# Substitution variants of a minibinder against DinB

The target is the damage-inducible protein DinB from *Terribacillus*.

Target sequence: MNRSSELPQYYLSSLQYSWHVRYSWLEWCKSIPVTELNKSRTGGQGSILETLLHIIDVENSWINAIRGKNDVPLTIQDYNTLASVEEISTQTMEMADTFIREELPHLQIDKEINVSWDDSKYSVDSILHHIIFHSVHHMGQLSIWARQMNRAPVAISYLSSEVELKGE

Starting binder sequence: SIPLTEEILNAHIALLPLLMKVEQQVFEKFDQIVEEYGGGEAEAKDDELFSIWNKLYEAAMRIMAGDKAAIQEFMDLFKEMN

In silico complex, binder last:
């Protein structure tokens, strides 16, 4: 199989799945009292809202690192409502989507990227997979918290999202 | 830094659907625990599931970094959930 001709679509499909699940969690949050969205919990990044913002922040920071842009941390002090987290989620998704469609096909995925917060170098591939795996990790934490609240978590089936889950 | 090799890229691509499958299995197991035990015992099992989930993620991160030993650790943790 020619890996280089399929990789941009693979990364796009994988990110589209993560955005679909993230959007579903943001919708799920609309029925949750503000006190529960902000409640400090074990296992994640503090609260439900803080965990969602952290997912977005990691995506934003790592995509911009590939793009050679300055990192602008997304903090709960600046994004402290569900509406503000939804807004930055959409802005970050649109930026990432444009990057994957228009810039990534012109990059070598083994290109090493220097990041401002770490002395290490990371390949483009490693950064993109980190974003995806990081999102999956925190979505699992959100699902456990939903169960602890006696609420149905967001559905996790790739087949129902029409994103390819086979990994073939 | 560890250069991206075809072997590492193949491991990254193969790992993603496994991680998703593990996520689904964690929640199937949690549903069984709640249905069987309810309340307080389910809460204790939730802490255990969080621990397993975090260990699987940490193993996945080491696989991404090229640590081949983490593959066996990931698979052992995956089997432990059954």
């Amino acid at each position: 199989m020619n890996r280089s001709s399929e990789l941009p679509q693979y990364y796009l499909s994988s990110l589209q799945y993560s955005w679909h699940v993230r959007y579903s969690w943001l919708e799920w949050c609309k029925s949750i009292p503000v006190t529960e969205l902000n409640k400090s919990r074990t296992g994640g990044q503090g609260s439900i809202l803080e965990t969602l913002l952290h997912i977005i922040d990691v995506e934003n920071s790592w995509i911009n690192a590939i793009r050679g842009k300055n990192d602008v941390p997304l903090t709960i002090q600046d994004y402290n409502t569900l509406a503000s987290v939804e807004e930055i989620s959409t802005q970050t998704m649109e930026m990432a989507d444009t990057f994957i469609r228009e810039e990534l096909p012109h990059l070598q995925i083994d290109k090493e990227i220097n990041v401002s917060w770490d002395d290490s170098k990371y390949s483009v591939d490693s950064i993109l997979h980190h974003i995806i795996f990081h999102s999956v990790h925190h979505m699992g934490q959100l699902s456990i918290w939903a169960r602890q609240m006696n609420r149905a978590p967001v559905a996790i089936s790739y087949l129902s999202s029409e994103v390819e889950l086979k990994g073939e | 830094s560890i250069p991206l090799t075809e072997e590492i890229l193949n491991a990254h691509i193969a790992l993603l659907p496994l991680l998703m499958k593990v996520e689904q299995q964690v929640f199937e197991k949690f549903d069984q625990i709640v249905e069987e035990y309810g309340g307080g015992e389910a809460e204790a099992k939730d802490d255990e599931l969080f621990s397993i989930w975090n260990k699987l993620y940490e193993a996945a991160m080491r696989i991404m970094a090229g640590d081949k030993a983490a593959i066996q650790e990931f698979m052992d943790l995956f089997k432990e959930m059954n």

All structures and effects on binding described here are computed, and none has been measured experimentally.

## His12 to Arg

Binder His12, in helix 1, hydrogen-bonds to target Asp125 and lies against His129. The Arg variant is predicted to bind worse than the starting sequence, which remains the working design. Arg12 cannot be placed reliably, but its length may spoil the fit despite a charge that complements aspartate.

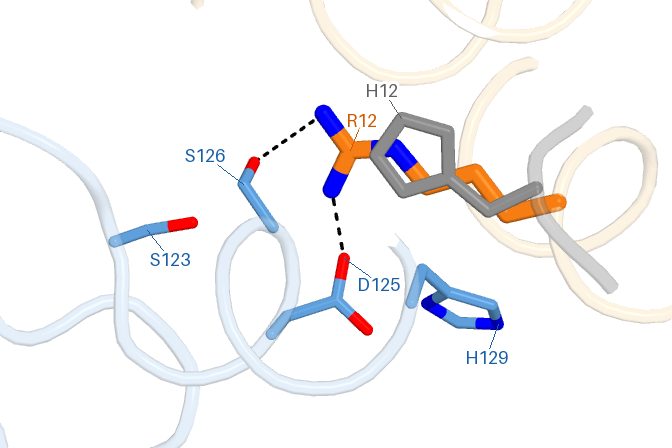
Binder His12 to Arg, with the old side chain gray, the new one orange and target Ser123, Asp125, Ser126 and His129 blue. These views use one predicted model apiece and draw its polar contacts as dashes; the text counts only contacts that most of the models share.

## Met64 to His

Binder Met64, in helix 2, rests on target His129, His130 and Phe133. Carrying His here, the binder forms a weaker predicted interaction. Its placement is uncertain; a polar ring probably adapts to this aromatic patch less readily than flexible methionine.

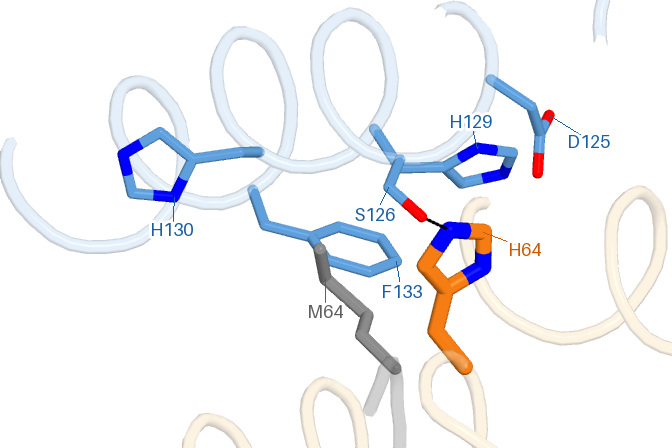
Binder Met64 to His, with target His129, His130 and Phe133.

## Asn54 to Leu

Binder Asn54, in helix 2, hydrogen-bonds to target Gln141. In the Leu variant, the predicted hold is far weaker. No dependable binding geometry emerges, but leucine's inability to form that bond is a plausible cause.

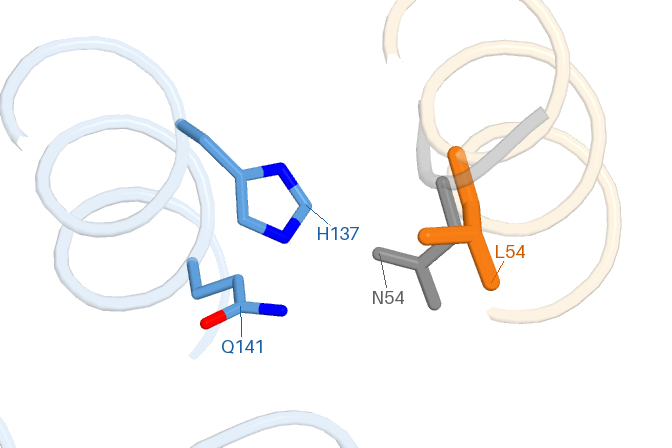
Binder Asn54 to Leu, overlaid on the earlier pose, with target His137 and Gln141.

## Leu4 to Phe and Pro17 to Leu

Binder Leu4, in the N-terminal loop, contacts target Ile109, Asp110 and Asp125, while Pro17 in helix 1 grazes target Lys166. Predicted binding after both substitutions is worse. The modeled arrangement is unreliable, and either added bulk in the loop or an altered helix shape could be responsible.

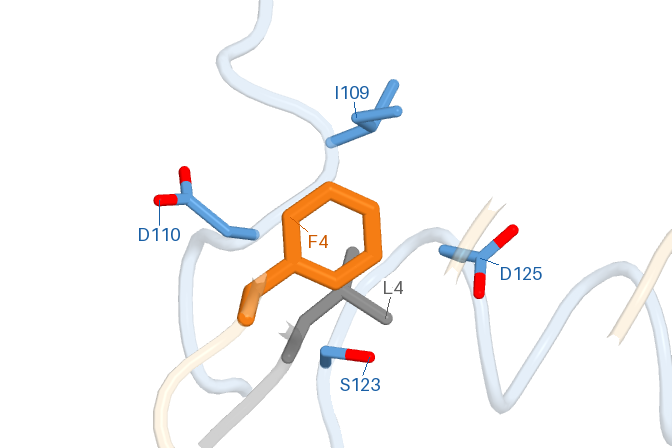
Binder Leu4 to Phe, with target Ile109, Asp110 and Asp125.

## Leu19 to Phe and Phe50 to Leu

Binder Leu19, in helix 1, touches target Phe133 and Val136; Phe50, in helix 2, meets target Gly43, Gln141, Ile144 and Trp145. After these substitutions, the binder is predicted to hold on more tightly, and both enter the working design.

Binder Phe19 additionally reaches target His137, whereas Leu50 keeps only target Ile144. Binder Ala60 gains target Phe133, and binder Met64 loses target His130. The ring at position 19 may fill its site better, although this pair does not separate the two effects.

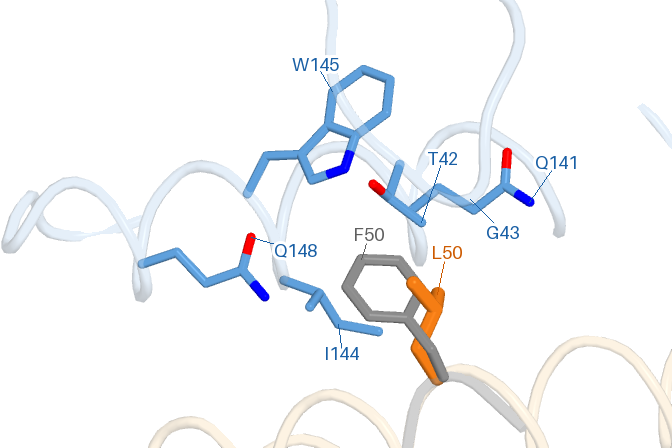
Binder Phe50 to Leu, with target Gly43, Gln141, Ile144 and Trp145.

## Phe19 to Ile

Binder Phe19 spans target Phe133, Val136 and His137. With Ile, predicted affinity is diminished. Ile19 touches only target Val136, and binder Ala60 loses target Phe133, suggesting that a shorter, branched side chain cannot bridge the target's two rings.

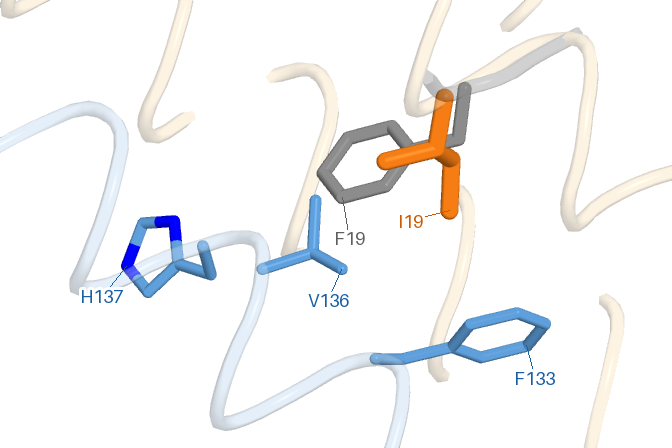
Binder Phe19 to Ile, with target Phe133, Val136 and His137.

## Asp46 to Leu

Binder Asp46, in helix 2, makes marginal contact with target Gln148. The Leu variant's computed binding is judged better, and it becomes the working design.

Leu46 lies against target Arg147 and Gln148, probably covering the nonpolar stems of their side chains. Binder Asp47 and Asn54 gain hydrogen bonds to target Gln148 and the Gly43 backbone, respectively, and binder Leu50 reaches target Gln141, consistent with a better-seated helix.

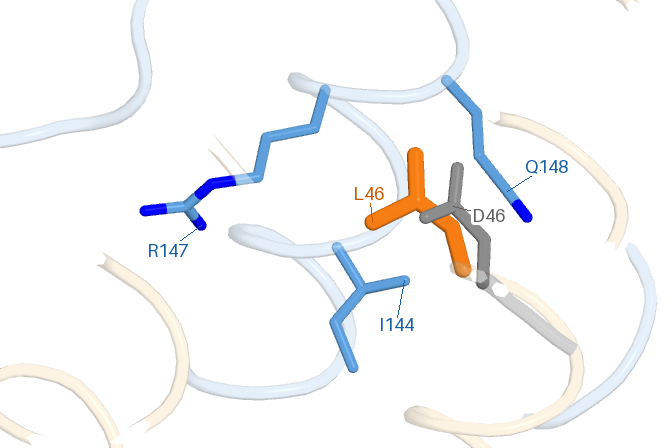
Binder Asp46 to Leu, with target Ile144, Arg147 and Gln148.

## Leu16 to Ser and Trp53 to Tyr

Binder Leu16, in helix 1, contacts target Ile132 and Phe133. Trp53, in helix 2, covers target Val136, His137 and Gly140 and hydrogen-bonds to the His137 backbone. Carrying both substitutions, the binder forms a far weaker predicted interaction. The new contacts are unresolved, but shrinking both residues likely removes central hydrophobic packing.

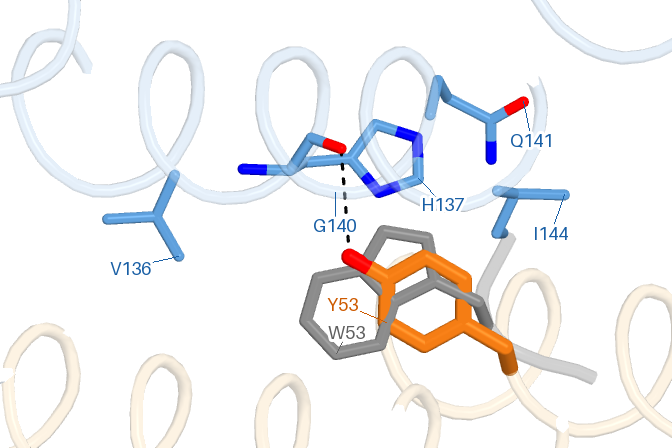
Binder Trp53 to Tyr, with target Val136, His137 and Gly140.

## Leu4 to Tyr and Tyr57 to Met

Binder Leu4 sits against target Ile109, Asp110 and Asp125, and Tyr57 in helix 2 against target Phe133, His134 and His137. In this variant, the predicted hold is far weaker.

Tyr4 finds no lasting partner, and Met57 touches only target Val136 and His137. Binder Ser1 loses its hydrogen bond to the target Lys121 backbone, and binder Phe19 loses target His137. A loosened loop and reduced aromatic packing may both contribute.

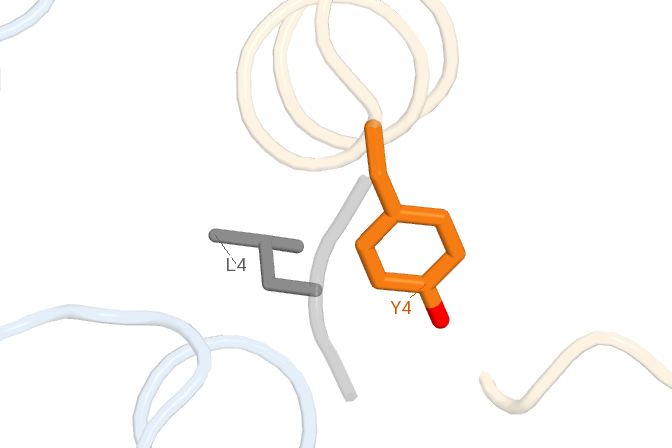
Binder Leu4 to Tyr, with the old binder overlaid on the new pose and no target residue close enough to draw.

## Leu50 to Ile

Binder Leu50 contacts target Gly43, Gln141 and Ile144. Predicted binding after substitution with Ile is better, and the change is carried forward.

Ile50 touches only target Ile144. Binder Met61 gains target His130 and the binder Met64 backbone hydrogen-bonds to target Ser126, but binder Ser1, Phe19 and Leu46 lose contacts. These mixed changes do not explain the improvement.

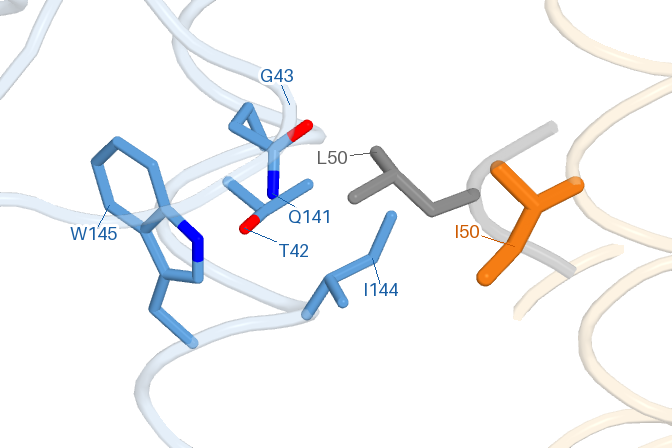
Binder Leu50 to Ile, with target Gly43, Gln141 and Ile144.

## Ile50 to Phe

Binder Ile50 rests on target Ile144 alone. After the return to Phe, the binder is predicted to hold on more loosely. Phe50 adds target Gln141 and binder Glu6 reaches target Arg3, while binder Leu16 and Met61 lose target Tyr10 and His130, respectively. The larger ring may shift the binder at the expense of distant contacts.

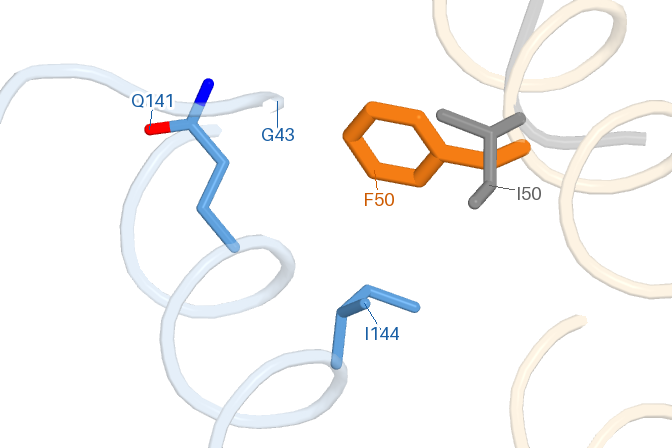
Binder Ile50 to Phe, with target Gly43, Gln141 and Ile144.

## Trp53 to Leu

In the working design, binder Trp53 covers target His137, Gly140 and Ile144. With Leu, expected affinity is diminished. Leu53 makes no persistent contact, and binder Glu23 and Phe27 lose target Ile156. Leucine is probably too small to fill the hollow over the target's glycine.

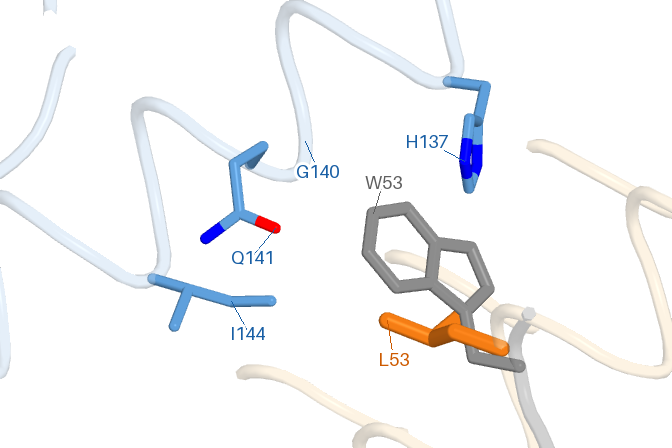
Binder Trp53 to Leu, with target His137, Gly140 and Ile144.

## Asn54 to Leu and Ala65 to Leu

Binder Asn54 now hydrogen-bonds to target His137, and Ala65 in helix 2 brushes target Tyr122. In this variant, the modeled hold is far weaker. Neither leucine can be positioned with confidence. The earlier result for Asn54 to Leu alone suggests that losing the polar amide is a major cause.

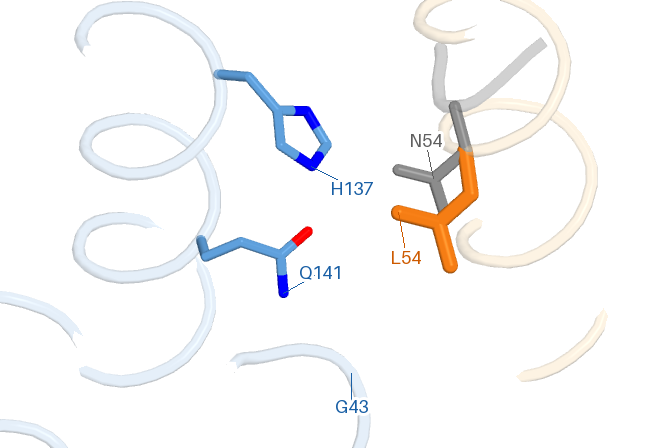
Binder Asn54 to Leu, with target Gly43, His137 and Gln141.

## Glu6 to Ile and Met61 to Asp

Binder Glu6, in helix 1, has no consistent target partner, while Met61 in helix 2 touches target His130. Predicted binding after both substitutions is far worse.

Ile6 remains unengaged. Asp61 adds a hydrogen bond to target His130, but helix 1 loses contacts with target Tyr10 and Ile156. Partly burying a charge may cost more than the bond returns, although an effect of Ile6 cannot be excluded.

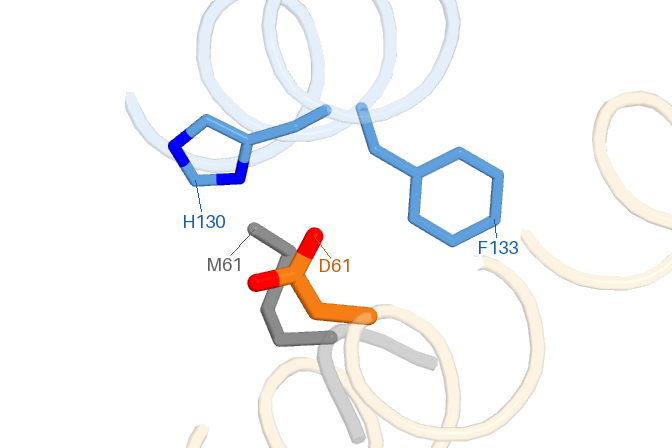
Binder Met61 to Asp, with target His130 and Phe133.

## Phe30 to Ala and Ile50 to Phe

Binder Phe30, in helix 1, contacts target Ile144 and Arg147, and binder Ile50 shares that isoleucine. Carrying both substitutions, the binder forms a stronger predicted interaction and becomes the working design.

Ala30 keeps target Arg147, while Phe50 engages target Gly43, Gln141, Ile144 and Trp145. Binder Ser1 regains its bond to target Lys121, and helix 1 contacts rearrange. Because Ile50 to Phe alone is unfavorable, the smaller residue at position 30 plausibly gives the ring room to settle.

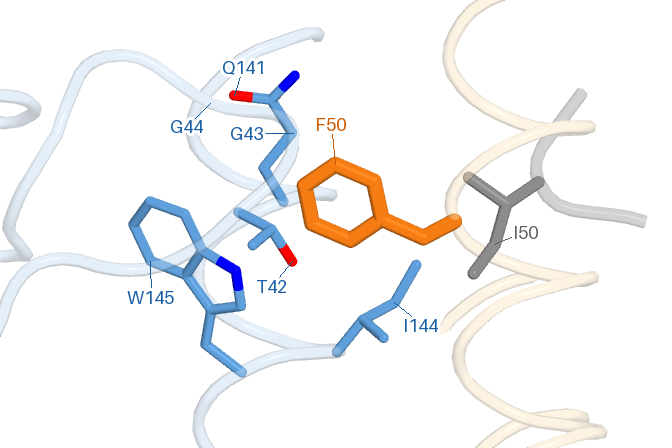
Binder Ile50 to Phe, with target Gly43, Gln141, Ile144 and Trp145.

## Val22 to Met and Leu49 to Ser

Binder Val22, in helix 1, makes no regular target contact, whereas Leu49 in helix 2 leans on target Ile144. After these substitutions, the binder is expected to hold on more loosely. Met22 gains no partner, Ser49 only skims target Ile144, and binder Met20 and Glu23 lose target Val136. Reduced hydrophobic cover is a likely cause, though Met22 may contribute.

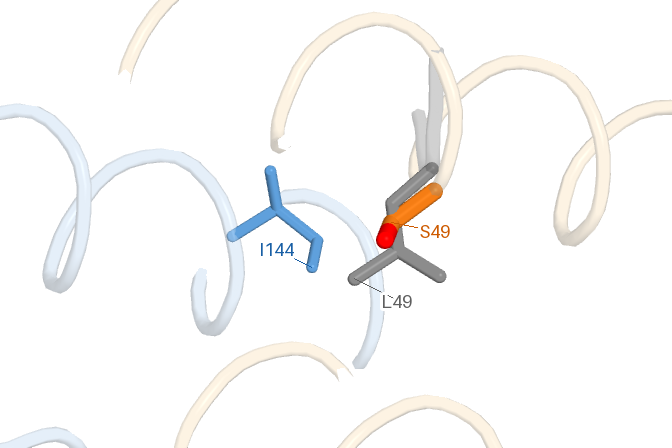
Binder Leu49 to Ser, with target Ile144.

## Leu49 to Arg and Met61 to Val

Binder Leu49 and Met61 contact target Ile144 and Phe133, respectively. With both replaced, predicted affinity is greatly diminished. Neither new residue stays against the target, and binder Phe50 loses target Trp145. Despite some contacts gained elsewhere, arginine probably suits the nonpolar patch poorly, and valine may be too short.

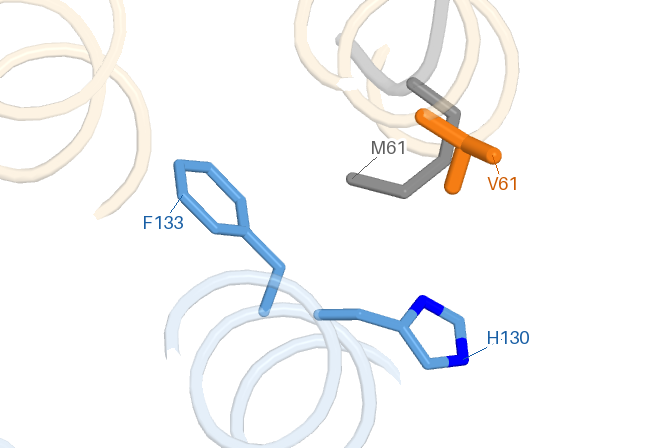
Binder Met61 to Val, with target His130 and Phe133.

## Leu19 to Phe, Phe30 to Ala and Asp46 to Leu combined

The best design carries these three substitutions, with position 50 back at its original Phe. It is predicted to bind far better than the start, through a confidently modeled interface.

Final binder sequence: SIPLTEEILNAHIALLPLFMKVEQQVFEKADQIVEEYGGGEAEAKLDELFSIWNKLYEAAMRIMAGDKAAIQEFMDLFKEMN

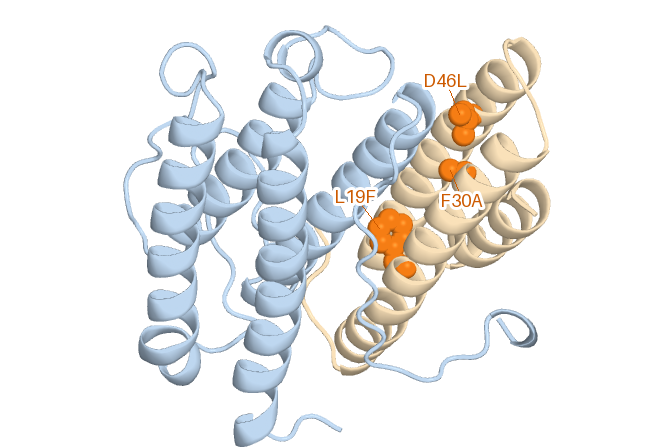
The final complex, with the target pale blue, the binder pale orange and side chains that differ from the start as orange spheres.

The predictions favor aromatic binder residues along the target helix from Phe133 to Trp145: Phe19, Trp53 and Tyr57, plus Phe50 when paired with a small residue at position 30. Around them, they favor nonpolar side chains with enough reach, as in binder Leu16, Leu46, Leu49, Met61 and Met64, with Leu4 in the loop. Support for several of these comes only from paired substitutions.

The favored polar contacts join binder His12 to target Asp125 and binder Asn54 to target Gln141 and the Gly43 backbone. The best model also retains a salt bridge from binder Asp31 to target Arg147. On the binder, the predictions argue against Leu at 54, Arg at 12, His at 64 and smaller residues at 19 or 53. Less directly, they discourage aromatic rings at 4, serine at 16 or 49, loss of the ring at 57 and charges at 49 or 61.